# Minibinder design against a bacterial phage tail assembly protein

Target sequence: MEIKLSKEIEFEGKKYAELAIDLDELTGRDLVDAGVEASAITGRPVTDIDKTYQTCVAAKAAKVPPDMLFTLPARDFAKITSRVQNFLLSD

Starting binder: SEELYYEYEYLRHEIRRLINRAENEEELEEAVEEIKKLIDEFAEKYPSYRKILLQYMYFYKRQKLQ

All structures and binding outcomes here are computed predictions, and none comes from an experiment.

## Binder helices 1 and 3

The first variant combines S1I and E9Y and is predicted to bind more weakly than the starting design. Binder S1 only grazes target K14 and K63, while binder E9 forms a salt bridge with target K60, despite lying near the target's acidic D33 and E37. Tyrosine cannot supply that charge, a plausible cost, but the variant has no reliable placement on the target and neither change is tested alone. The start remains the incumbent.

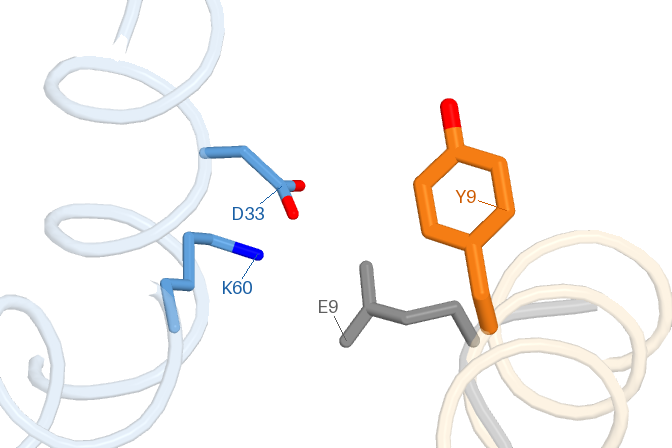
E9Y laid onto the earlier pose near target D33 and K60, with the old side chain gray, the new one orange and target residues blue. Here and below, any dashes link polar atoms that lie close in one sampled model; the text goes by what most predictions agree on, which may be fewer bonds.

P47Y with Q55E is predicted to weaken binding. Both original residues make only glancing contact, P47 with target E12 and Q55 with target A40 and I41. The changes may put bulk near one spot and charge against a nonpolar one, though the model is too unsure of the complex to confirm either. Both are dropped.

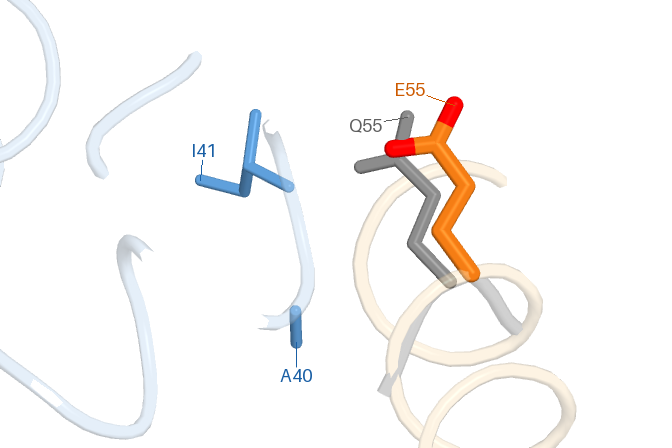
Q55E laid onto the earlier pose, beside target A40 and I41.

E2Y with Q55S leaves predicted binding about the same. Tyrosine rests against target K63 as the glutamate does, and the shorter serine still brushes target A40 but no longer reaches I41. The interface is little altered, and the incumbent stays.

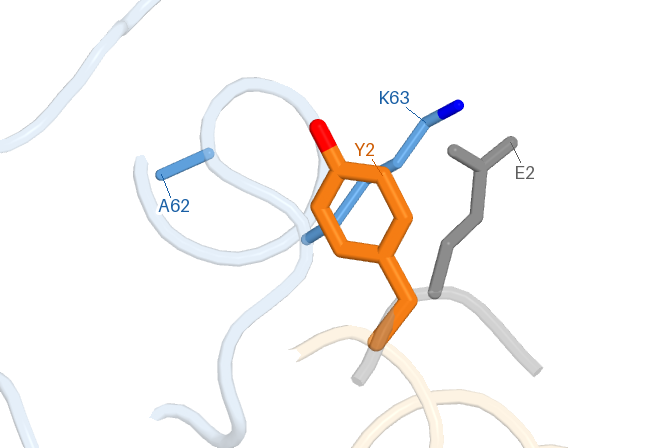
E2Y beside target A62 and K63.

A variant carrying S48D and Y49H is predicted to bind more weakly. In the incumbent, S48 lies against target F11 and E12 and hydrogen-bonds to E12, while Y49 covers target P65. Aspartate could repel E12, and histidine offers the proline less nonpolar surface. These remain guesses, since no dependable pose emerges, and neither change is kept.

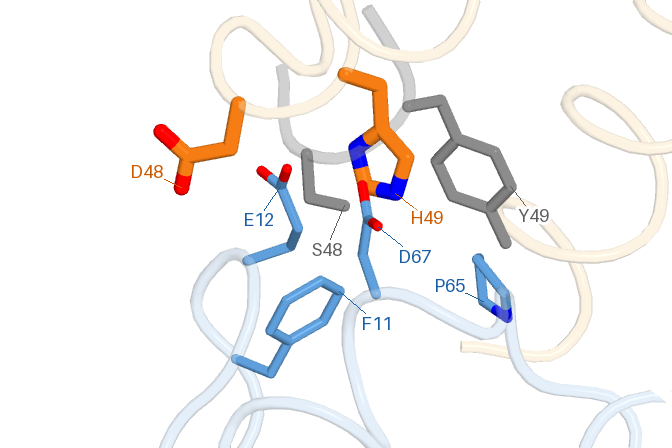
S48D and Y49H with target F11, E12, P65 and D67.

K51F alone is predicted to weaken binding and is set aside. Binder K51 has no consistent target contact, and the variant's position on the target is uncertain, so the contacts do not explain the result. Target D67 is nearby, however, and may prefer a positive neighbor to an aromatic ring.

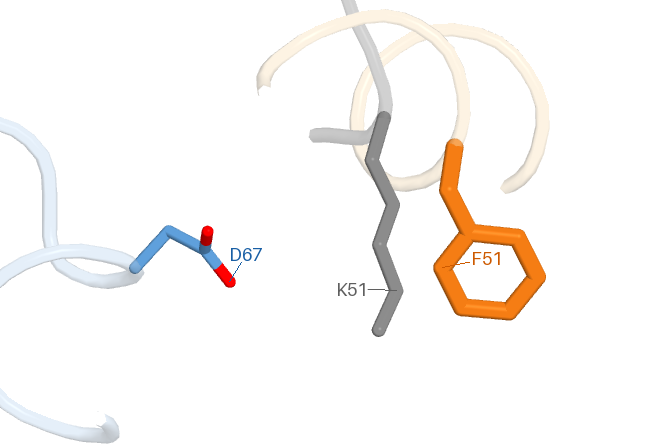
K51F near target D67.

## Target residues 33–40 and the surrounding charges

Y56L with F59Y is predicted to strengthen binding greatly. Leucine keeps the old tyrosine's contacts with target V36 and A40 and adds E37, while Y59 sits on target S39 and A40 as phenylalanine does. Elsewhere, binder K51 gains a salt bridge to target D67, binder Y8 and R12 settle against target E37 and D33 respectively, and binder Y5 loses target V64. A compact, branched side chain at 56 may let the helices seat better, although the two changes share the credit. This variant becomes the incumbent.

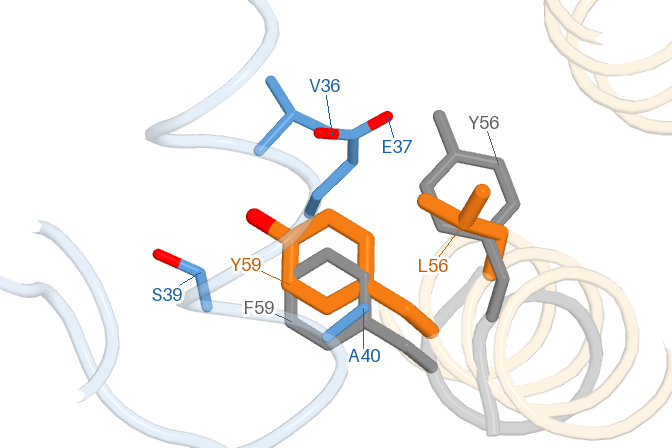
Y56L and F59Y against target V36, E37, S39 and A40.

With Y6D, the binder is predicted to bind more tightly, and the change carries forward. Neither side chain holds a steady target contact in this background, and binder Y8 loses its packing against target E37, so direct contacts do not account for the gain. Added negative charge on the side facing the target's lysines might help.

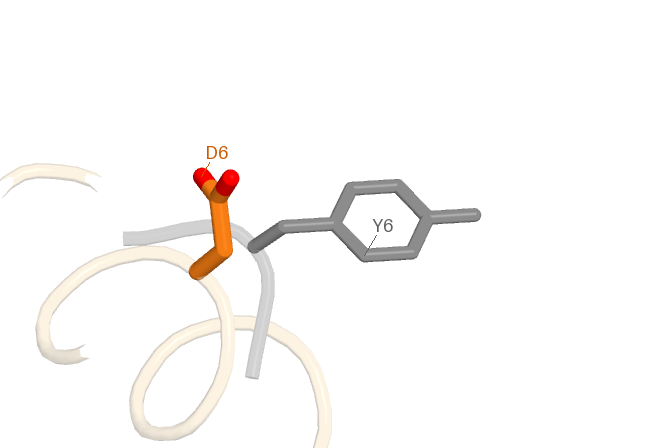
Y6D, with no target residue close enough to draw.

R12K makes no clear difference to predicted binding. The binder's arginine lies against target D33 and E37 and forms salt bridges with both, whereas lysine engages only E37. Each sits near the like charge of target K60. Pairing with E37 appears sufficient, and the incumbent keeps its arginine.

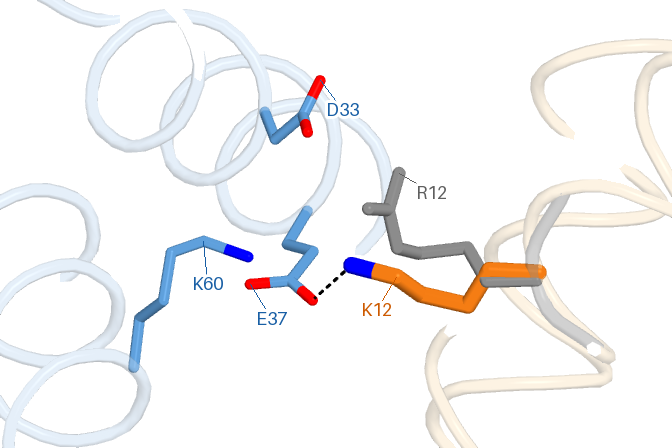
R12K among target D33, E37 and K60.

Shortening side chains through E9D and L56A is predicted to weaken binding. D9 loses the salt bridge to target K60 yet remains near the negative D33. A56 only skims target A40, where leucine lies against both E37 and A40, and binder Q55 loses its hold on target A40 and I41. New contacts from binder S1, L4 and Y8 apparently fail to compensate. Either shortening could be responsible, and both are discarded.

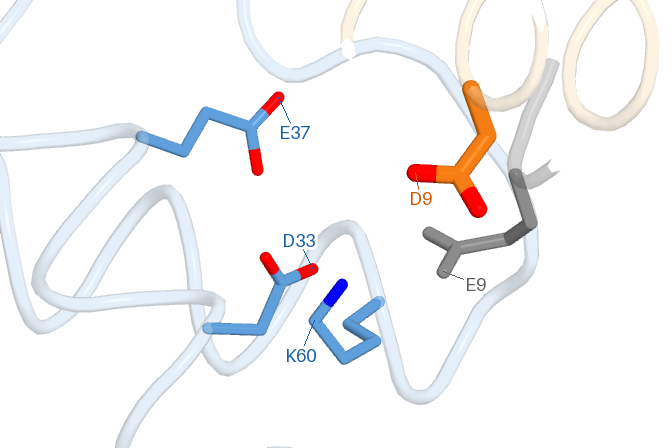
E9D among target D33, E37 and K60.

Predicted binding is essentially unchanged by E2A. Alanine still touches target K63 but gives up the salt bridge the glutamate makes in the incumbent. That ion pair, near the binder's tip, seems to contribute little. The incumbent retains E2.

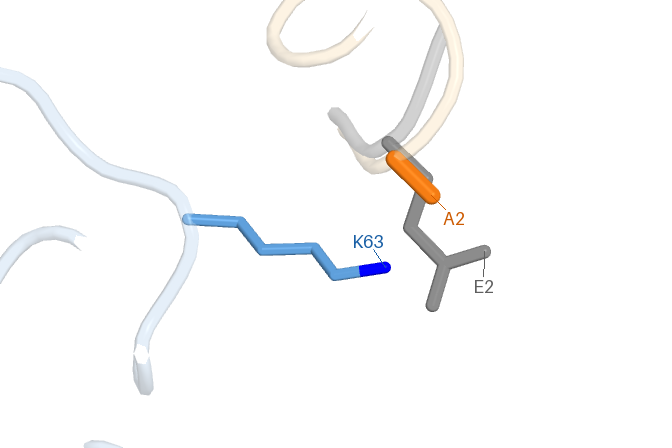
E2A beside target K63.

## Polar and nonpolar contacts across both helices

Y49F also leaves predicted binding about level and is not adopted. Phenylalanine keeps the contact with target P65 and adds V64, while binder R12 picks up a hydrogen bond to the backbone of target D33. The ring appears to do the work at 49, with the hydroxyl dispensable.

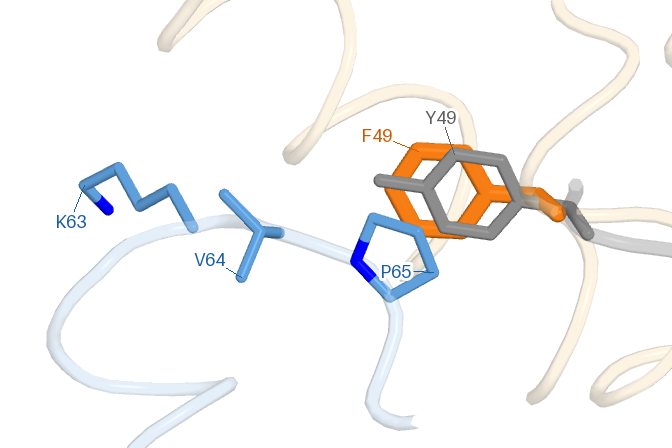
Y49F beside target K63, V64 and P65.

The pair L4E and Y59E is predicted to strengthen binding. Binder L4 has no stable partner, but E4 forms a salt bridge with target K14. E59 keeps the tyrosine's contacts with target S39 and A40 and gives up V36. Binder D6 now pairs with target K63, binder R12 trades its salt bridge with target D33 for a backbone hydrogen bond, and binder S48 loses its hydrogen bonds to target E12. The new pairings with target lysines are a likely source of the gain, though neither change is isolated. Both enter the incumbent.

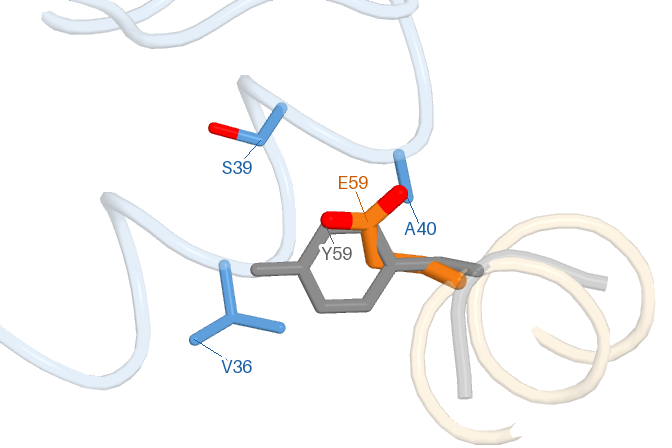
Y59E beside target V36, S39 and A40.

A variant with D6N and L56F is predicted to bind far more weakly and is rejected. Neutral asparagine loses the salt bridge to target K63 and hardly reaches it. Phenylalanine contacts target V36 and A40 but not E37, the same pattern as the original tyrosine. Binder Y5 also loses a hydrogen bond to target K60, and binder Q55 its packing on target A40. The result fits a preference for an acid at 6 and leucine at 56, without showing which matters more.

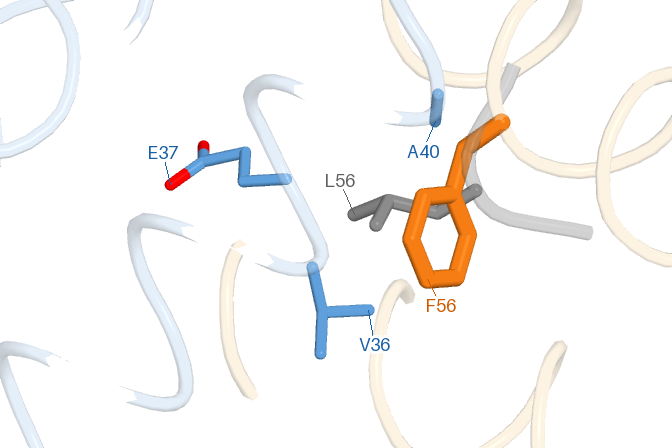
L56F against target V36, E37 and A40.

H13R with Q55T is predicted to weaken binding sharply. Arginine turns the histidine's hydrogen bond with target D33 into a salt bridge, and binder R12 also pairs with D33. Meanwhile, threonine keeps target A40 but loses I41, and binder E59 comes off target S39. Looser packing along helix 3 or crowding of adjacent arginines could outweigh the new ion pairs. Since serine at 55 is tolerated in an earlier variant, losing I41 may not be the whole explanation. The incumbent stands.

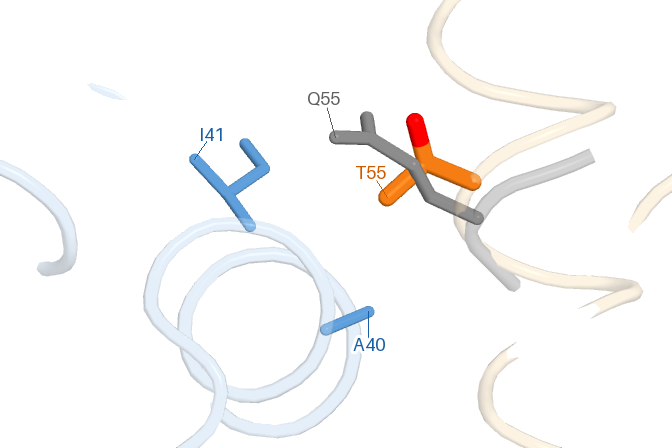
Q55T beside target A40 and I41.

Together, R12K and E59D give about the same predicted binding as the incumbent, which stays. Lysine forms salt bridges with target D33 and E37 but lacks the arginine's hydrogen bond to the D33 backbone. The shorter D59 holds target A40 and loses S39, while binder Y49 gains target V64.

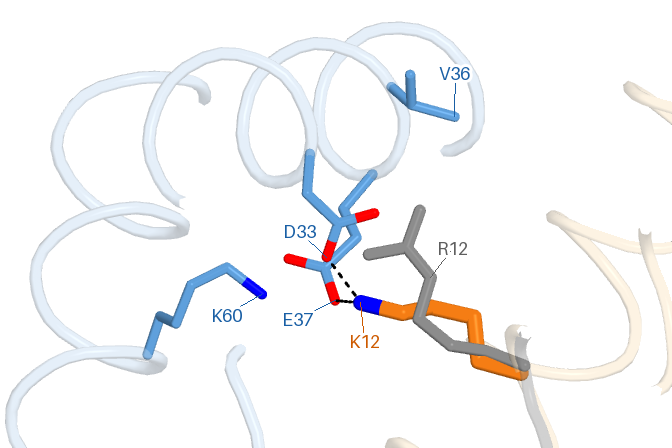
R12K with target D33, V36, E37 and K60.

R12K by itself, on this incumbent, is predicted to bind more tightly and is kept. Lysine retains the salt bridge to target E37 while shedding the arginine's packing and backbone hydrogen bond, and binder Y49 again reaches target V64. The smaller side chain may ease the fit beside target K60, but the contacts offer no clear cause. The same change is neutral in an earlier background, so its value seems to depend on context. Comparison with the preceding variant also suggests that E59D cancels the benefit.

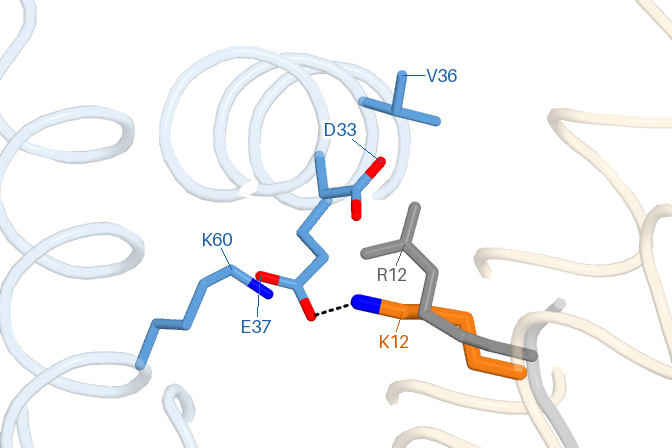
The single change R12K near target D33, V36, E37 and K60.

S48N is predicted to weaken binding, so serine stays. Asparagine touches the same target residues, F11, E12 and P65, but neighboring binder Y49 loses target V64. The larger side chain may nudge the start of helix 3 away from the surface.

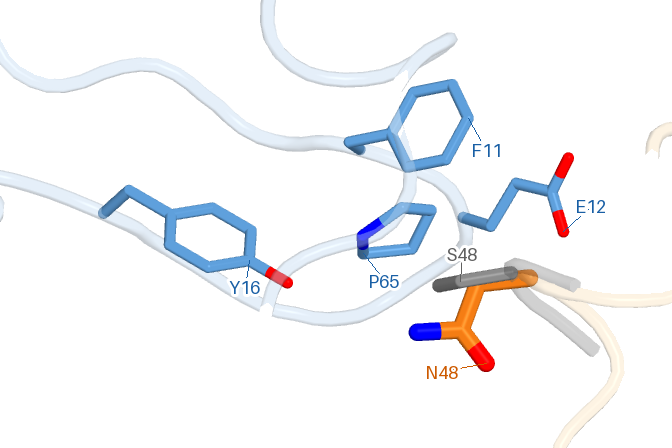
S48N among target F11, E12, Y16 and P65.

## What the target wants

The best design overall carries L4E, Y6D, R12K, Y56L and F59E, the last by way of tyrosine. It has a confidently modelled interface and is predicted to bind far more tightly than the start.

Final binder: SEEEYDEYEYLKHEIRRLINRAENEEELEEAVEEIKKLIDEFAEKYPSYRKILLQLMYEYKRQKLQ

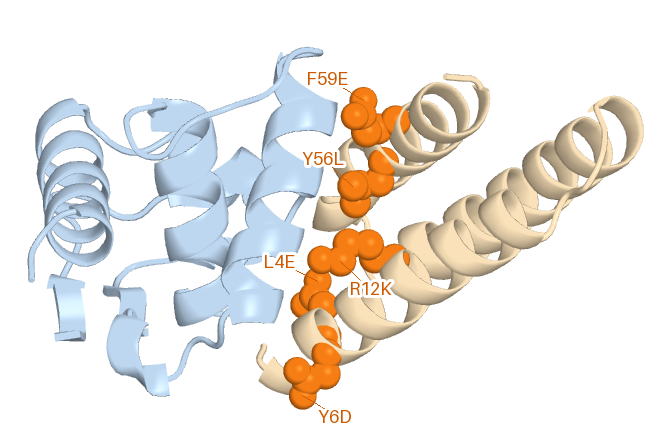
The final complex, with the target pale blue, the binder pale orange and side chains that differ from the start as orange spheres.

On binder helix 1, the predictions favor complementary charges: acids at 4, 6 and 9 for target K14, K63 and K60, and lysine at 12 for target E37. Binder Y5 lies across target K60, K63 and V64, and binder Y8 hydrogen-bonds to target E37, though neither is varied. Position 2 is permissive.

On helix 3, they favor a close fit: a small serine at 48, an aromatic ring at 49 over target V64 and P65, and leucine at 56 against target V36, E37 and A40. Binder Q55 reaches target A40 and I41, and E59 spans target S39 and A40. The unvaried binder I52 and Y60 cover target I41 and V36.

The clearest changes to avoid are asparagine at 48 and phenylalanine in place of K51. On the evidence of paired changes, the predictions also disfavor an aromatic or alanine at 56, neutralizing D6, shortening the acids at 9 or 59, and combining arginine at 13 with threonine at 55. An extra salt bridge is no guarantee of tighter predicted binding, particularly when packing along helix 3 is lost with it.